# Fitting a nanobody to ribosomal protein L29

How can a binder cover exposed aromatic and methionine side chains while satisfying the charged and polar groups beside them? That is the problem posed by a helical surface of the 50S ribosomal protein L29 from Thermoplasma. All structures and binding changes here are computed, not measured in the lab.

Target sequence: MVKIMNDKMKELVRLSSESSALDRDIIEKQLEIKKRIMRVSGLISLYRIKKGSDPPVELLKIRDRLFNEYMKK

Starting nanobody: QVQLVEYGGGSVQAGGYLRLSCVASGSTFSIQATGWYRQAPGKERELVASIFSSGSTDYADSVKGRFTISRDNAKNTVYLQMNSLKPEDTAVYYCAAVAGLENLPLYWGQGTQVTVSS

Folding the sequences together gives this model.
Amino acid sequence: MVKIMNDKMKELVRLSSESSALDRDIIEKQLEIKKRIMRVSGLISLYRIKKGSDPPVELLKIRDRLFNEYMKK
Amino acid sequence: QVQLVEYGGGSVQAGGYLRLSCVASGSTFSIQATGWYRQAPGKERELVASIFSSGSTDYADSVKGRFTISRDNAKNTVYLQMNSLKPEDTAVYYCAAVAGLENLPLYWGQGTQVTVSS
Repeated sequence: MVKIMNDKMKELVRLSSESSALDRDIIEKQLEIKKRIMRVSGLISLYRIKKGSDPPVELLKIRDRLFNEYMKK
Repeated sequence: QVQLVEYGGGSVQAGGYLRLSCVASGSTFSIQATGWYRQAPGKERELVASIFSSGSTDYADSVKGRFTISRDNAKNTVYLQMNSLKPEDTAVYYCAAVAGLENLPLYWGQGTQVTVSS
């Protein structure tokens, strides 16, 4: 492929996204926030499984803040 | 999988109050967060209040002390109590909810108009 096809795919993605650099930047920030939400949610689930109780409130507050950022756009 | 409907919009004089309702149906158990947004003509949509599954809340600075978000789980309803209304609060108000665990889709209501006359 694999390198040449990957480079072609990267260029096509760049060109299709170039219509608005601001819109692309917003989309990338949303994906990063989503990744952080999923990671924190996984830690909460593992804590509940291992300890049988809710995690410290600080971890729940981190998730709430990430949801708030996600909802802002 | 989640449907939201807003109620309670209308016209009031400055200094007045309104209470908006956002009634959820469908897979409501999966809702992680609900927010109230507003959009005035020619302006970007703005998140004004949020309530999370934990019960915590958050507010935009422009509405702190005047607006209160709350939830009644038995009715699958989120409320926005709007006090001390100002003409700049005039907008279409939308509720939206984040649901699920993996894709985190955002579900929207159709909106309800709030008009504040001076």

Numbering runs sequentially along each chain, without an antibody scheme. At the start, the binder's CDR1 (Q32, A33), framework (Y37, L47) and CDR3 residue V98 gather around target F67 and M71. CDR2 faces target D64, F67 and N68, while CDR3 also reaches target K34, I37 and Y70. Every mutation is made in the working design, the best binder so far.

## Variant 1

Q: Is the variant with F52->K, S54->Q and N103->W predicted to have less affinity than the starting design?

A: Yes, it is predicted to have less, so it is dropped. Binder F52 originally lies against target D64, F67 and N68, while binder S54 and the N103 backbone hydrogen-bond to target D64 and K34, respectively. The variant cannot be placed reliably. Losing the flat ring at 52 may matter, but no mutation is isolated.

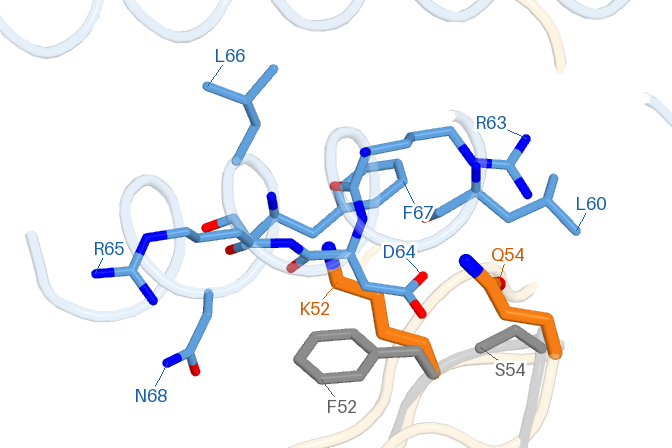
F52->K and S54->Q are laid onto the earlier pose near target D64, F67 and N68, with old side chains gray, new ones orange and target residues blue. Here and below, any dashes link polar atoms that lie close in one sampled model; the description keeps to bonds found in a majority of the models.

## Variant 2

Q: If we swap in F52->H and V98->W, does the modelled hold on the target change?

A: Yes, the modelled hold weakens, and the starting design stays. Binder V98 normally sits against target F67, Y70 and M71. The new contacts are uncertain, but tryptophan may crowd that spot, and histidine offers a smaller, more polar ring than F52.

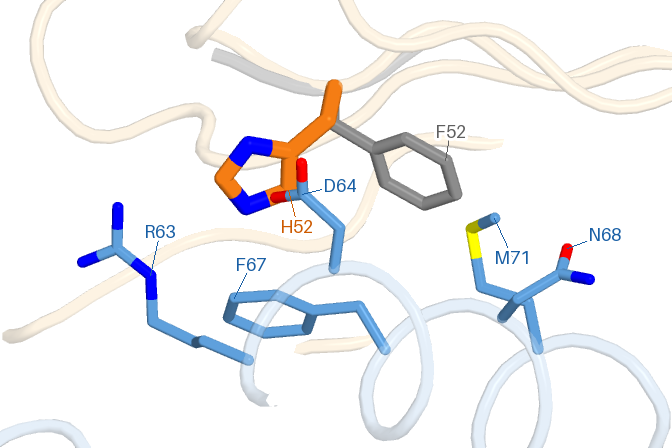
F52->H is overlaid on the earlier pose beside target D64, F67 and N68.

## Variant 3

Q: Do the predictions suggest prioritizing F52->L, S56->N and E102->I?

A: No, predicted binding falls, so none is kept. Beforehand, binder S56 hydrogen-bonds to target D64 and binder E102 grazes target M38. No dependable arrangement emerges afterward. Leucine keeps position 52 hydrophobic, so ring shape may count too, although the other mutations could be responsible.

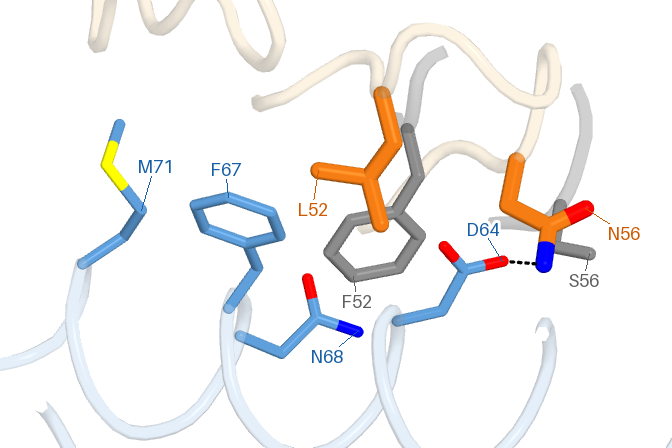
F52->L and S56->N appear with target D64, F67, N68 and M71.

## Variant 4

Q: Is the variant with E102->D and L104->F predicted to be the better binder?

A: No, it is predicted to be comparable, and the working design stands. Binder F104 keeps leucine's contacts with target K34, I37 and Y70 and extends to M38 and F67. Meanwhile, binder D102 has no consistent partner, and binder A33 loses target F67. The gains and losses may cancel.

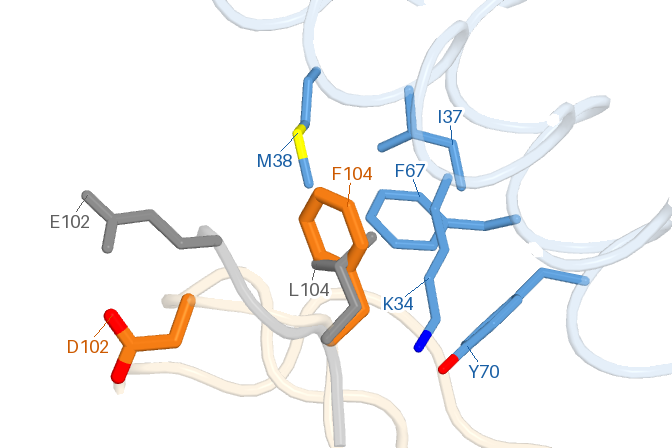
L104->F and E102->D are shown with target K34, I37, M38, F67 and Y70.

## Variant 5

Q: Do F29->S, S56->N, E102->D and L106->M lower the predicted affinity?

A: No, predicted affinity rises, and this becomes the working design. Binder M106 settles against target Y70, whereas L106 has no lasting contact. Binder N56 preserves the hydrogen bond to target D64, D102 only brushes target M38, and position 29 stays disengaged. A flexible methionine reaching the aromatic ring is a plausible contributor, though it is not tested alone.

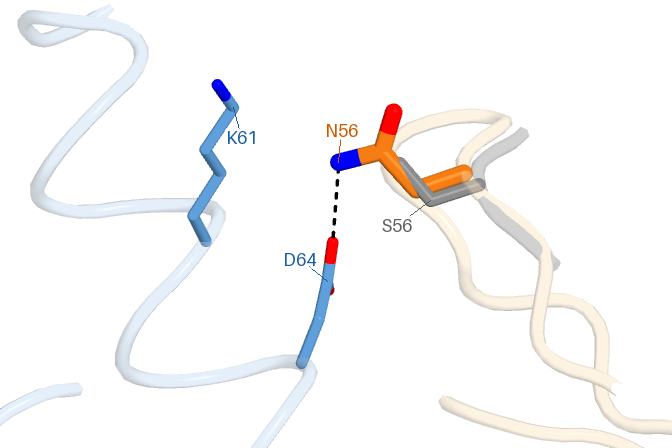
S56->N is shown beside target K61 and D64.

## Variant 6

Q: With Q32->S and D102->R, is the binder expected to hold on any differently?

A: Yes, it is expected to lose some hold, so both are discarded. Binder S32 retains contact with target F67 and adds a hydrogen bond to R63, while binder R102 lies more fully against target M38. However, binder M106 loses target Y70. That loss may outweigh the additions, since an exposed hydrogen bond competes with water and often contributes little.

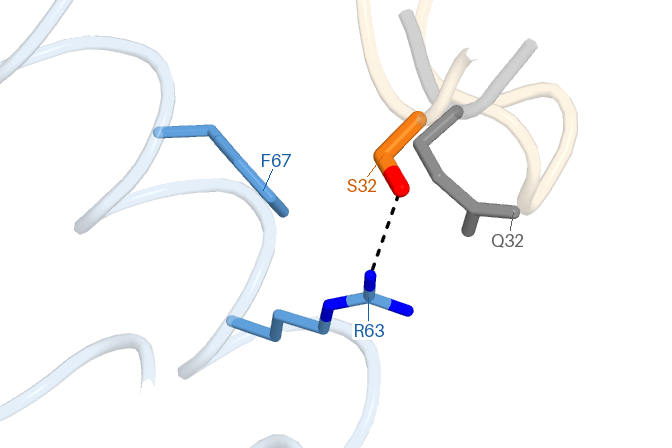
Q32->S appears next to target R63 and F67.

## Variant 7

Q: Should Q32->W and A33->L take priority when choosing binders to make?

A: No, predicted binding falls steeply, and the working design is unchanged. Binder Q32 and A33 both rest on target F67, and their replacements yield no trustworthy placement. Both side chains grow, which suggests that CDR1 lacks room for this much bulk.

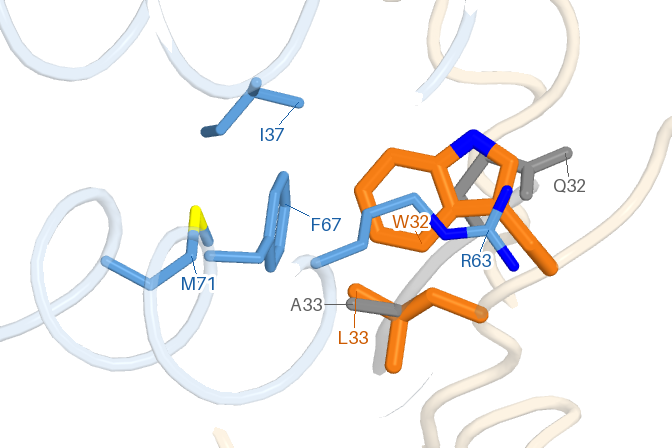
Q32->W and A33->L are drawn with target I37, R63, F67 and M71.

## Variant 8

Q: Are V98->M and N103->E predicted to make a better binder?

A: Yes, it is predicted to be better, and both are carried forward. Binder M98 keeps target F67 and Y70 but gives up M71, which binder A33 and M106 now touch in place of their previous partners. Binder E103 keeps the backbone hydrogen bond to target K34 but loses asparagine's side-chain bond. Its negative charge may suit that lysine, although the contacts do not clearly explain the gain.

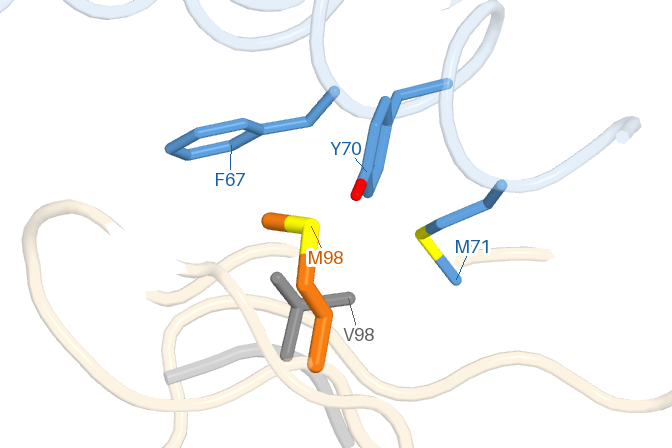
V98->M is shown among target F67, Y70 and M71.

## Variant 9

Q: Does the variant with D58->N, M98->V and L104->F retain less computed affinity than the working design?

A: No, computed affinity increases, making this the new working design. Binder L104 touches target I37 and Y70; F104 adds K34, M38 and F67, plus a hydrogen bond from its backbone to Y70. Binder V98 regains target M71, and binder N58 stays against target N68 without the former hydrogen bond. Elsewhere, binder D102 closes on target M38, and M106 moves from target M71 back to Y70.

The larger ring plausibly bridges the hydrophobic patch. Yet L104->F brings no net gain in variant 4, so either its context or the accompanying mutations appear to matter.

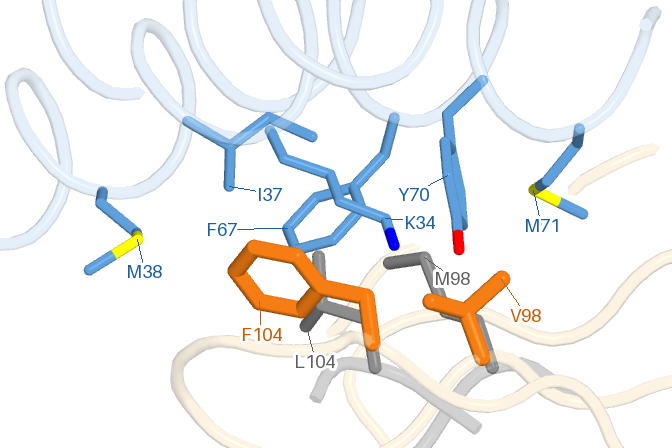
L104->F and M98->V appear with target K34, I37, M38, F67, Y70 and M71.

## Variant 10

Q: If we introduce S50->G, F52->M and S53->A, does the predicted grip change?

A: Yes, the predicted grip is far weaker, so the variant is set aside. In the working design, binder S50 hydrogen-bonds to target N68 and S53 skims target R63. The variant's position is uncertain, but removing both the S50 hydroxyl and the F52 ring probably strips CDR2 of much of its support.

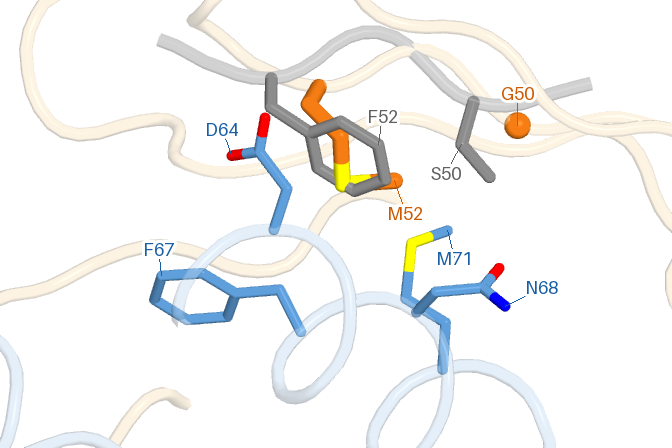
F52->M and S50->G are drawn beside target D64, F67, N68 and M71.

## Variant 11

Q: Is the combination of F52->R, N58->Y, L101->Y and M106->L one to prioritize?

A: No, computed binding drops sharply, and nothing is kept. These mutations alter binder side chains that meet target D64, F67, N68 and Y70, along with L101 at the edge of target M38. With no reliable new geometry, the cause is unclear, though charged arginine may be a poor substitute for the F52 ring.

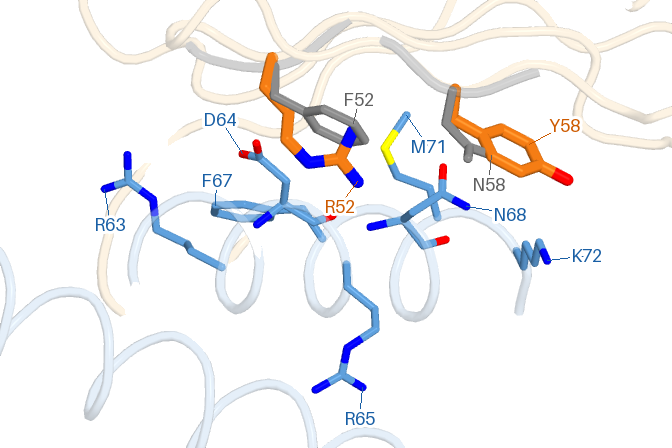
F52->R and N58->Y are laid onto the earlier pose near target D64, F67, N68 and K72.

## Variant 12

Q: Is a binder carrying Q32->V, V98->W, E103->Q and F104->L predicted to beat the working design?

A: No, it is predicted to be far worse and is dropped. The binder shifts on the target. Its L104 merely grazes target K72, abandoning the patch that F104 covers, and W98 loses target Y70, although V32 still meets F67. Binder A33 and Y37 both lose target M71.

New contacts form, including hydrogen bonds from binder Q103 to target Q30, Y70 and K72, but apparently do not compensate. Extra bulk at 98 and a smaller side chain at 104 may together unseat the loop.

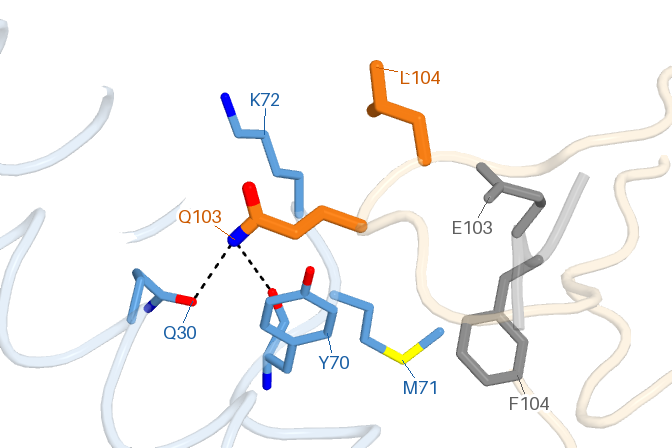
F104->L and E103->Q are shown with target Q30, Y70, M71 and K72, with the old binder laid onto the new pose.

## Variant 13

Q: Do N56->S, D102->E and E103->N leave less predicted affinity?

A: Yes, predicted affinity declines, so these returns to the starting residues are not adopted. Binder S56 still hydrogen-bonds to target D64, and the N103 backbone bonds to target Y70 as well as K34. Binder E102 touches target M38 more lightly than D102 does. Looser packing or the lost negative charge near target K34 could contribute.

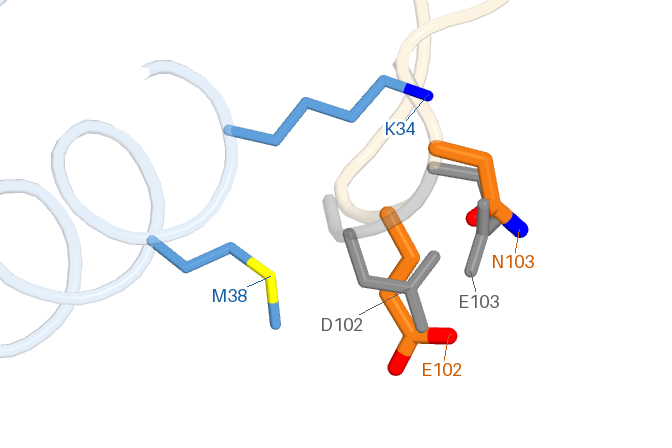
E103->N and D102->E appear beside target K34 and M38.

## Variant 14

Q: Does swapping in F52->N, N56->Y, F104->V and M106->V alter the modelled hold?

A: Yes, the modelled hold is much poorer, and the working design stays. No convincing placement is found. Binder F52, F104 and M106 normally cover much of the hydrophobic surface, including target F67 and Y70, and smaller replacements probably leave gaps. Tyrosine at 56 may also disturb the bond to target D64.

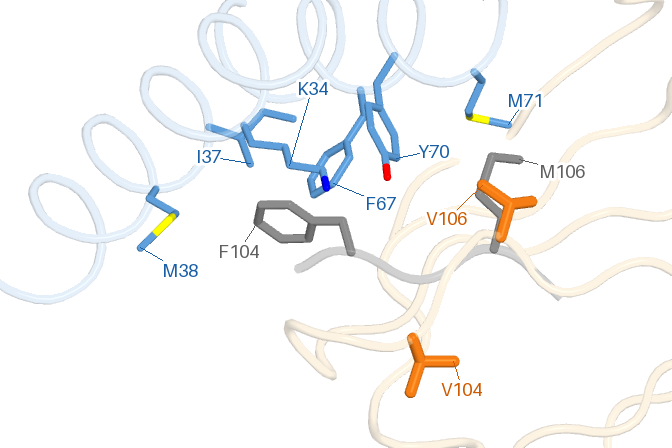
F104->V and M106->V are overlaid on the earlier pose near target I37, M38, F67 and Y70.

## Variant 15

Q: Should we favor S54->D, L101->F, D102->N and M106->L when picking binders to make?

A: No, predicted binding falls a long way, so all are discarded. Binder S54 hydrogen-bonds to target D64, whereas D54 puts a negative charge beside that carboxylate. Binder positions 101 and 102 also loosen from target M38, and L106 loses target Y70. Repulsion and reduced packing may both be at work.

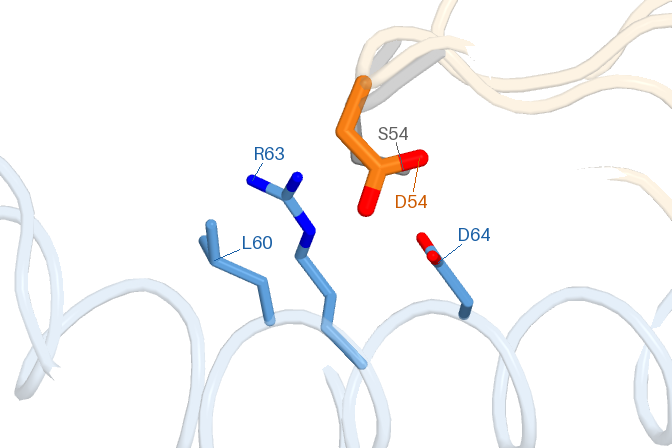
S54->D is drawn with target L60, R63 and D64.

## Variant 16

Q: Is the variant with A33->E and G35->F predicted to be the stronger binder?

A: No, it is predicted to be far weaker, and neither mutation is kept. Binder A33 rests against target M71, with G35 just at its edge. The new arrangement cannot be trusted, but a charge and a large ring probably fit badly where tiny residues accommodate the methionine.

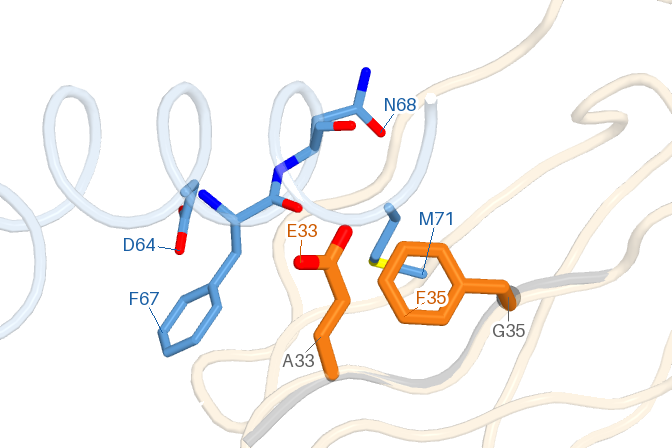
A33->E and G35->F are laid onto the earlier pose beside target F67 and M71.

## The final design

Variant 9 is the best overall. Relative to the start, it carries F29->S, S56->N, D58->N, E102->D, N103->E, L104->F and L106->M. It is predicted to bind far better than the starting nanobody, with moderate confidence in the modelled interface.

Final sequence: QVQLVEYGGGSVQAGGYLRLSCVASGSTSSIQATGWYRQAPGKERELVASIFSSGNTNYADSVKGRFTISRDNAKNTVYLQMNSLKPEDTAVYYCAAVAGLDEFPMYWGQGTQVTVSS

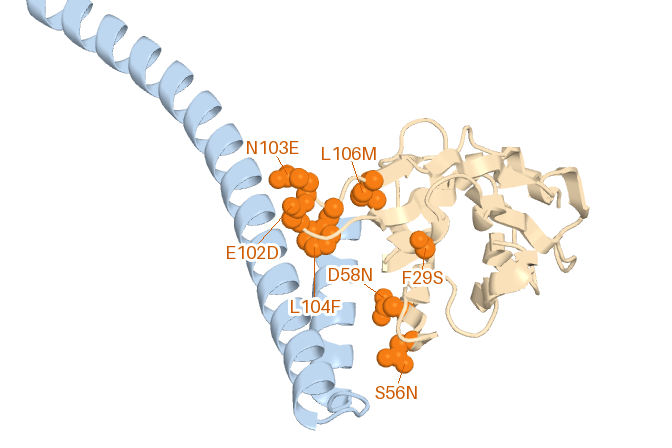
The final complex shows the target in pale blue and the binder in pale orange, with side chains that differ from the start as orange spheres.

## What this target wants from a binder

The predictions favor close hydrophobic cover over target F67, Y70 and M71, extending to I37 and M38. On the binder, this means aromatic rings at 52 and 104, a flexible methionine at 106, and valine or methionine at 98. Small residues at binder 33 and 35 appear to leave room for target M71, which framework Y37 and L47 also contact.

Around this core, the favored binder has neutral hydrogen-bonding side chains: S50 for target N68, and S54 and N56 for target D64. Its acidic D102 and E103 sit by target M38 and K34, respectively.

The predictions argue against replacing binder F52, putting tryptophan at 98, enlarging 33 or 35, or placing a negative charge at 54. Because every variant combines mutations, these preferences remain inferences about individual positions.